An arginine, with its long stem and charged tip, stands beside a patch of valines and isoleucine at the binding site of this target, an LpdD-like chaperone-like domain-containing protein from Bacillota. A 68-residue minibinder meets the site mainly through its second helix.

Target sequence: MSSEFCFACTVLGAPLTARLQPLDGGMRAEIYGGTRPHIGAVSIAGPDGKVSTTQFPAHRDGVVSARWAGALAAAGYRPAVVLAGIHYDHLDRAGIDQVVQATEHLLHQALEALAATS

Starting binder: DNEGSKRLYKAAEKLAEKEGLDKFRFTYFYANVFYELYGKDPTDEDIKEFKENYAEEIVKEVRELAKQ

Folding the sequences together gives this model.
């Protein structure tokens, strides 16, 4: 009967979604969206909170998955496993920063909700 | 092999730290600009060239965006 948390927003006309499931003391999470959501990277924060990342070629999602894994581990969720897959076609520089802000917004929403239920 | 991407991210993190910018925000921005311009996974030579030719501009852009 594990609860799953889902948060979403719209960025540049497409949804950005985060799904998180606490599993005993750990966390399984996914962040995906844009015009072509996918699996670009996975990051794992171990029991010591150190993050390792596997990223597929031509992807940059590892920057996001590593940020989330580190933040979840710092909040006490260990191990934390985070998948990321965010893609927007022809993303300009202002758009890149909007995606950054959106992923941070979702992370803060998630951390707030998780803290409220502990 | 994505070792080049890891070295690009480390270079971005060092630059963000030097410039007093948020490491996540800067690294994601820097990596995406790299891919926009180079269209491929980075080599060590690409990383050096990118830093020499574009890093100052990107630092200014991220700093300006942070004011908003």
């Amino acid at each position: 009967m594990s609860s799953e948390f889902c948060f979403a927003c719209t960025v540049l006309g497409a949804p950005l979604t985060a799904r998180l499931q606490p599993l005993d003391g750990g966390m399984r999470a996914e962040i995906y969206g844009g015009t072509r959501p996918h699996i670009g990277a996975v990051s794992i924060a171990g029991p010591d909170g150190k993050v390792s990342t596997t990223q597929f070629p031509a992807h940059r999602d590892g920057v996001v998955s590593a940020r989330w894994a580190g933040a979840l581990a710092a909040a006490g969720y260990r191990p934390a496993v985070v998948l990321a897959g965010i893609h927007y076609d022809h993303l300009d520089r202002a758009g890149i920063d909007q995606v950054v802000q959106a992923t941070e917004h979702l992370l803060h929403q998630a951390l707030e909700a998780l803290a409220a239920t502990s | 092999d994505n070792e080049g991407s890891k070295r690009l991210y480390k270079a971005a993190e060092k630059l963000a730290e030097k410039e007093g910018l948020d490491k996540f925000r800067f690294t994601y921005f820097y990596a995406n600009v790299f891919y926009e311009l180079y269209g491929k996974d980075p080599t060590d030579e690409d990383i050096k060239e990118f830093k020499e030719n574009y890093a100052e501009e990107i630092v200014k852009e991220v700093r300006e965006l942070a004011k908003q």

All structures and binding outcomes here are computed, not measured. Mutations are always in the binder, and each design is built on and compared with the current lead, initially the starting binder.

## Positions 25 and 31

What happens with R to L at position 25 and A to R at position 31?

The design is predicted to bind far worse. It cannot be placed reliably on the target, so any explanation is tentative. Leucine cannot keep R25's salt bridge to target D97, and arginine at 31 may crowd and repel target R60.

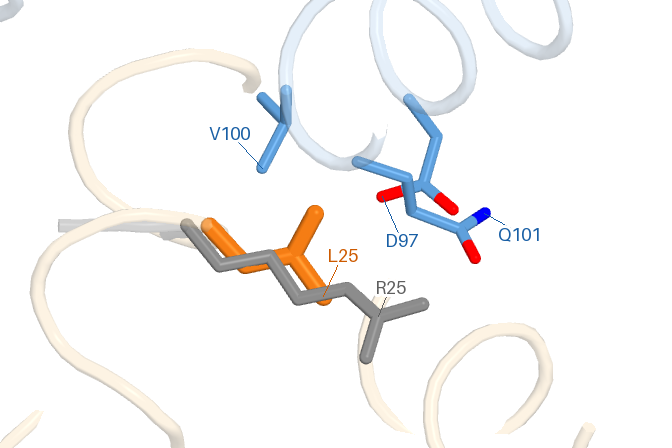
R to L at position 25, overlaid on the earlier pose, with the old side chain gray, the new one orange and target D97, V100 and Q101 blue. Dashes in these pictures mark polar contacts in a single prediction; the text counts only contacts that most of the models share.

## Positions 2 and 28

How do N to I at position 2 and Y to W at position 28 fare?

The modelled interaction is essentially unchanged, and the current lead stays. Binder W28 keeps tyrosine's hydrophobic contacts, reaches target R60 and hydrogen-bonds to the target backbone at I96. Loop position 2 loses its hydrogen bond to the backbone of target Q55, so gain and loss may cancel.

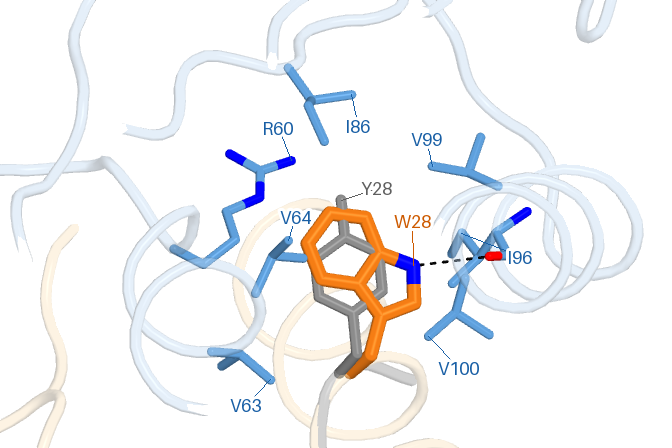
Y to W at position 28, among target R60, V63, V64, I96, V99 and V100.

## Positions 9 and 65

What follows from Y to Q at position 9 and L to E at position 65?

The modelled interaction gets weaker. In helix 1, Q9 still hydrogen-bonds to target Q55 but no longer packs against it. In helix 3, E65 puts a negative charge near target D97, a plausible source of repulsion.

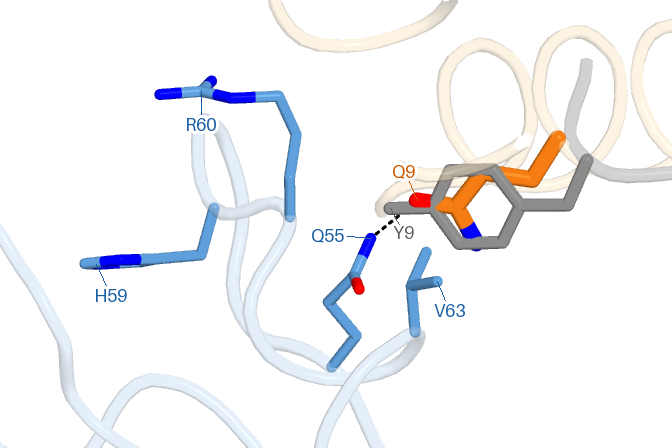
Y to Q at position 9, near target Q55 and V63.

## Positions 9 and 61

What about Y to E at position 9 with E to Y at position 61?

This pair is predicted to bind much worse. Binder E9 keeps the same contacts that glutamine does, while Y61 touches target R93 without the former salt bridge. Losing that charge pair may matter, as may placing an acid against target V63.

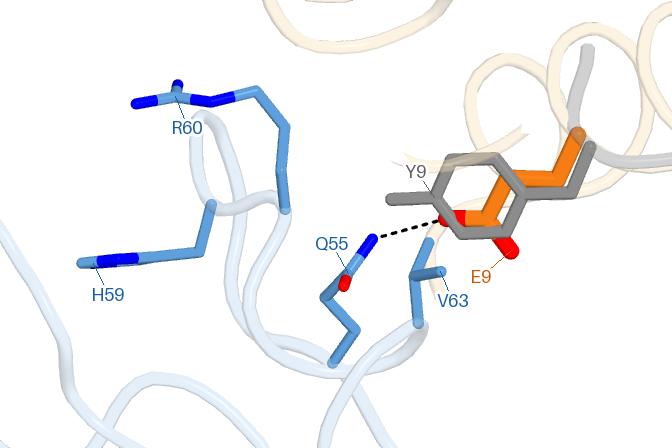
Y to E at position 9, near target Q55, R60 and V63.

## Positions 27 and 29

How does the binder respond to T to V at position 27 and F to P at position 29?

It is predicted to bind far worse, and no dependable complex emerges. In the current lead, T27 touches target V63 and F29 rests against target R93 and I96. Proline removes the aromatic ring and probably disrupts helix 2.

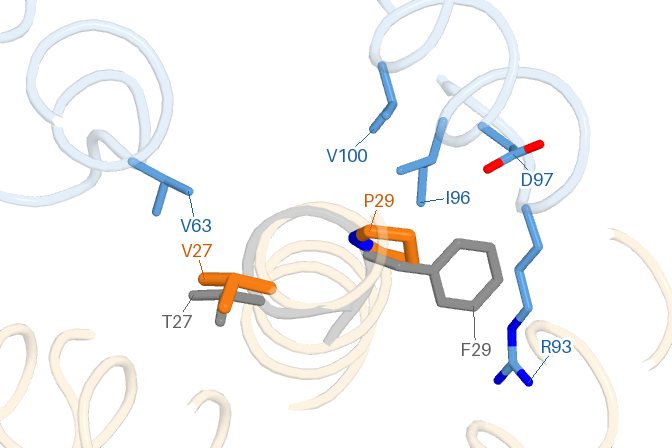
T to V at position 27 and F to P at position 29, overlaid on the earlier pose near target V63, R93 and I96.

## Positions 29 and 41

What do F to L at position 29 and D to N at position 41 do?

They make the modelled interaction much weaker. Yet binder L29 still meets target R93 and I96, and loop residue N41 keeps the hydrogen bond to the backbone of target A58. The contacts do not explain the drop.

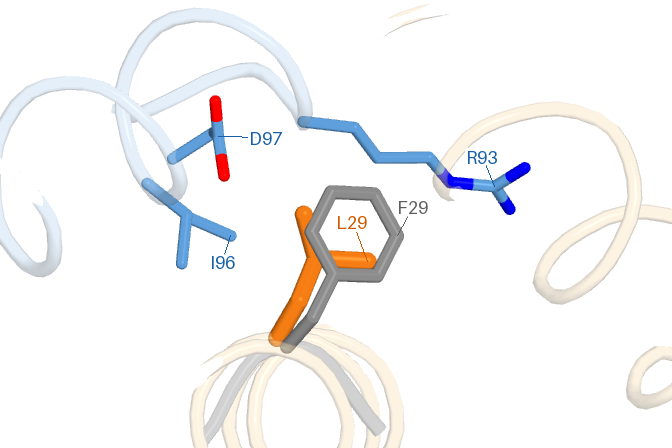
F to L at position 29, beside target R93, I96 and D97.

## Positions 35 and 61

Where do Y to E at position 35 and E to Q at position 61 leave the design?

It is predicted to bind worse. Binder E35 trades tyrosine's packing against target A58 and R60 for a salt bridge to R60. At position 61, the salt bridge to target R93 becomes a hydrogen bond. The new charge pair apparently fails to cover the losses.

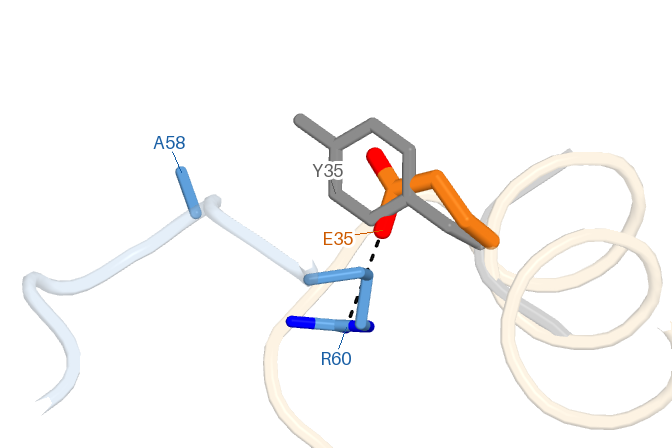
Y to E at position 35, with target A58 and R60.

## Positions 9 and 24

What is the effect of Y to W at position 9 and F to K at position 24?

The modelled interaction gets far weaker, and the binder's placement becomes uncertain. Its original F24 lies against target V63, V64, R67, V100 and E104. Lysine probably suits neither the valines nor the positive R67, though the bulkier W9 could contribute.

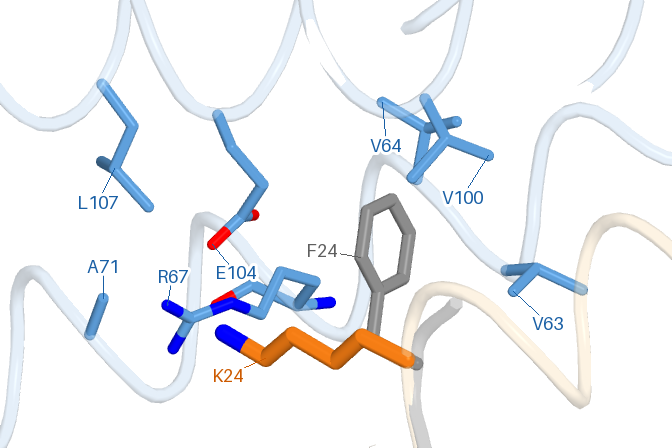
F to K at position 24, overlaid on the earlier pose among target V63, V64, R67, V100 and E104.

## Positions 5 and 32

What comes of S to M at position 5 and N to E at position 32?

The design is predicted to bind better and becomes the current lead, carrying both mutations forward. Binder E32 replaces a hydrogen bond to target R60 with a salt bridge. Where S5 only grazes target Q55, the longer M5 packs against R60. Binder N2 and Y9 also gain hydrogen bonds to the target backbone. Both charge pairing and packing may help, but their shares cannot be separated.

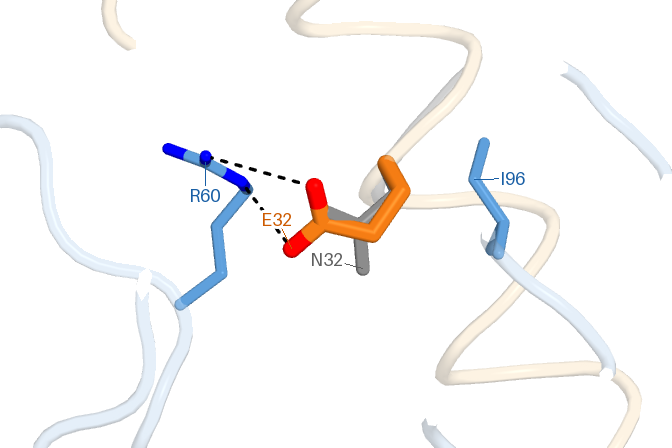
N to E at position 32, with target R60 and I96.

## Positions 32 and 36

How do E to R at position 32 and E to Q at position 36 compare?

The modelled interaction gets much weaker. Binder R32 leaves target R60 for Y88 and L91, plausibly repelled by the like charge. Binder Q36 contacts target H90 and L91 instead of pairing with R93. Both positions thus lose a salt bridge.

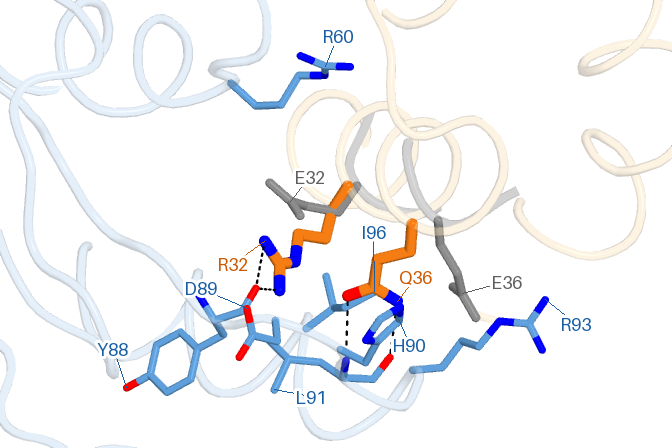
E to R at position 32 and E to Q at position 36, near target R60, Y88, H90, L91 and R93.

## Positions 24 and 35

What happens with F to W at position 24 and Y to T at position 35?

The result is predicted to bind far worse. Binder W24 keeps target V63 and R67 but loses V64, V100 and E104, suggesting that the larger ring fits poorly. The shorter T35 misses target A58, and binder M5 comes away from target R60.

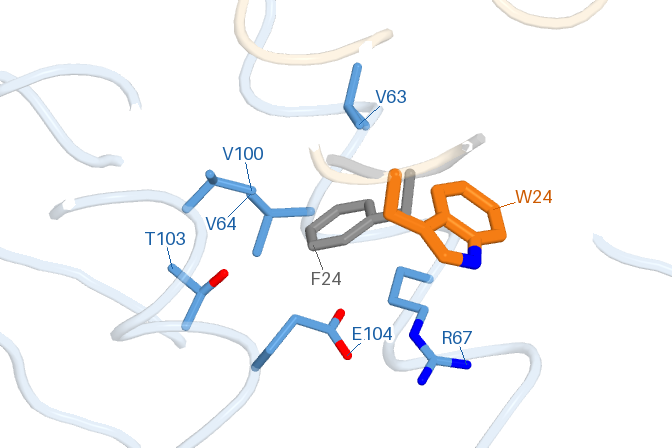
F to W at position 24, among target V63, V64, R67, V100 and E104.

## Positions 9 and 65 again

How do Y to I at position 9 and L to Q at position 65 fare?

The modelled interaction gets stronger, and both mutations join the current lead. Binder I9 gives up tyrosine's hydrogen bonds but stays against target V63, a natural partner for a compact nonpolar side chain. Binder Q65 touches target D97 without glutamate's negative charge. Elsewhere, binder M5, R25 and E36 gain packing against target A58, V100 and H90 respectively, so the benefit may come from how the whole binder settles.

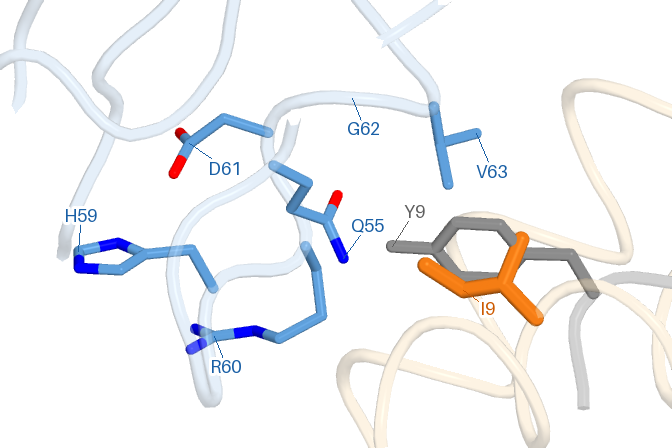
Y to I at position 9, near target Q55, R60 and V63.

## Positions 2 and 32

What follows from N to S at position 2 and E to H at position 32?

This design is predicted to bind much worse. Binder S2 touches target P57 just as asparagine does. Binder H32, probably neutral, offers target R60 a hydrogen bond in place of a salt bridge, making the lost charge the likelier cause.

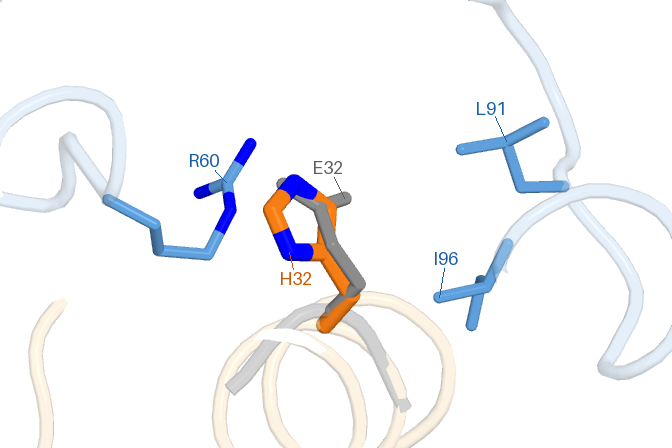
E to H at position 32, with target R60, L91 and I96.

## Positions 29 and 36

What about F to W at position 29 with E to L at position 36?

A far weaker modelled interaction results. Binder W29 retains target R93, I96 and D97, but V33 and Q65 lose their contacts there, perhaps displaced by its bulk. Binder L36 only brushes target L91, giving up glutamate's hydrogen bond to that backbone and its packing against target H90.

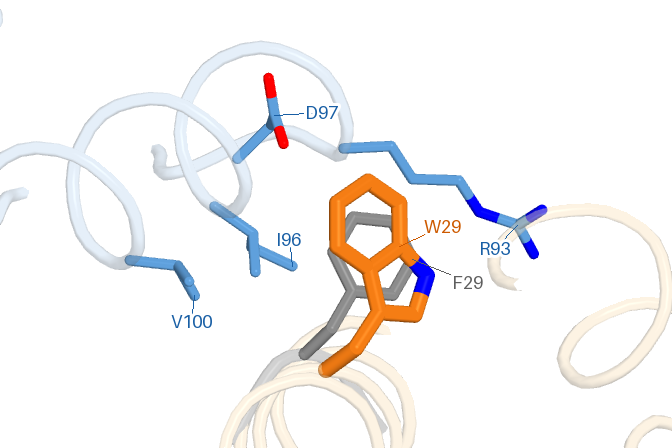
F to W at position 29, beside target R93, I96 and D97.

## Positions 5 and 28

What do M to L at position 5 and Y to F at position 28 do?

Together they make the modelled interaction much weaker. Binder L5 keeps target R60 but swaps A58 for Q55, while F28 keeps tyrosine's valine partners and adds target I96. Other contacts are both gained and lost, leaving no clear explanation for so large a change.

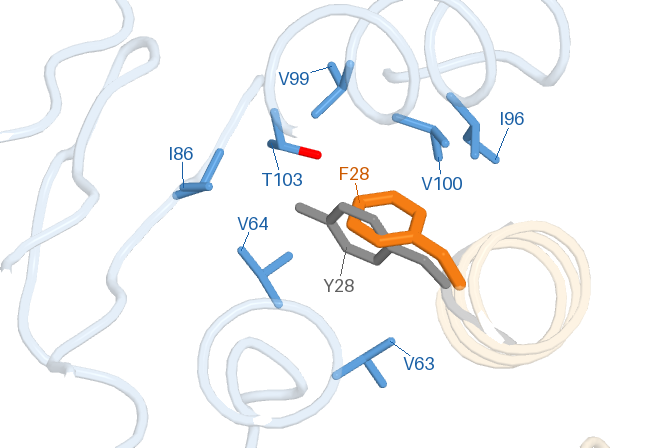
Y to F at position 28, among target V63, V64, I96, V99 and V100.

## Positions 6 and 24

What comes of K to I at position 6 and F to K at position 24?

The binder is predicted to bind far worse, with no trustworthy bound structure. Its original K6 hardly reaches target T53 and Q55, whereas F24 lies against target V63, V64, R67 and E104. Both designs containing K24 behave alike, which implicates losing the ring, although neither isolates that mutation.

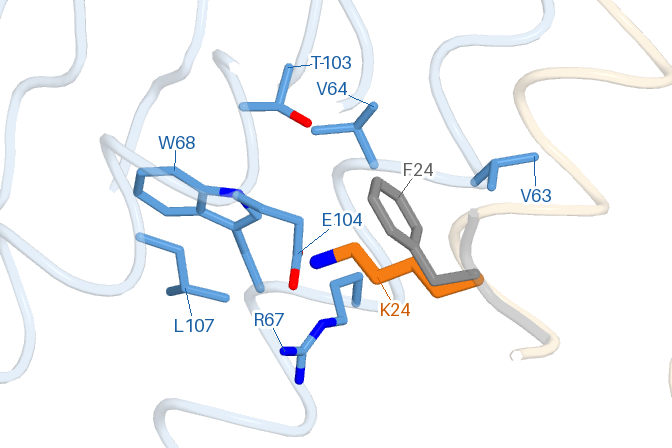
F to K at position 24, overlaid on the earlier pose among target V63, V64, R67 and E104.

## What the predictions favor

The best design combines S to M at position 5, Y to I at position 9, N to E at position 32 and L to Q at position 65. It is predicted to bind far better than the starting binder, with a confidently modelled interface.

Final binder: DNEGMKRLIKAAEKLAEKEGLDKFRFTYFYAEVFYELYGKDPTDEDIKEFKENYAEEIVKEVREQAKQ

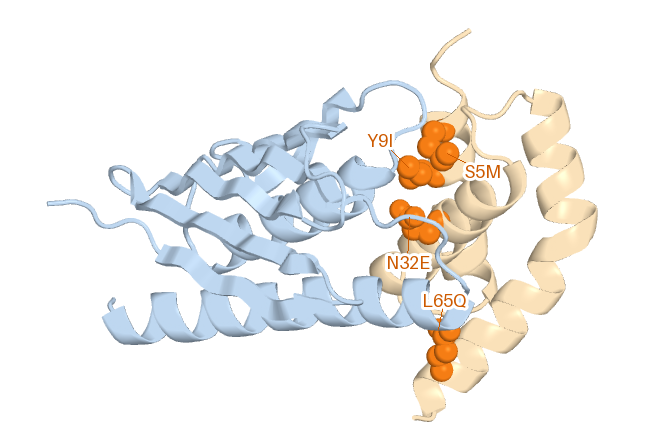
The whole final complex, with the target pale blue, the binder pale orange and side chains that differ from the start as orange spheres.

Because mutations come in pairs, preferences at single positions are inferences. The predictions favor an aromatic core of binder F24, Y28 and F29 across the target's V63, V64, I96, V99 and V100, supported by nonpolar M5 and I9 and by Y35 against target R60. Around that core they favor complementary charges: binder E32 for target R60, binder E61 and the unvaried E57 for target R93, and binder R25 for target D97. Binder E36 holds the target loop at H90 and L91, and neutral Q65 sits beside target D97.

The predictions disfavor designs with lysine at 24, proline in helix 2, arginine facing target R60, an acid beside target D97, or replacements for the salt-bridging residues. Even conservative changes to the aromatic core call for caution, since only the design with tryptophan at 28 holds its predicted binding.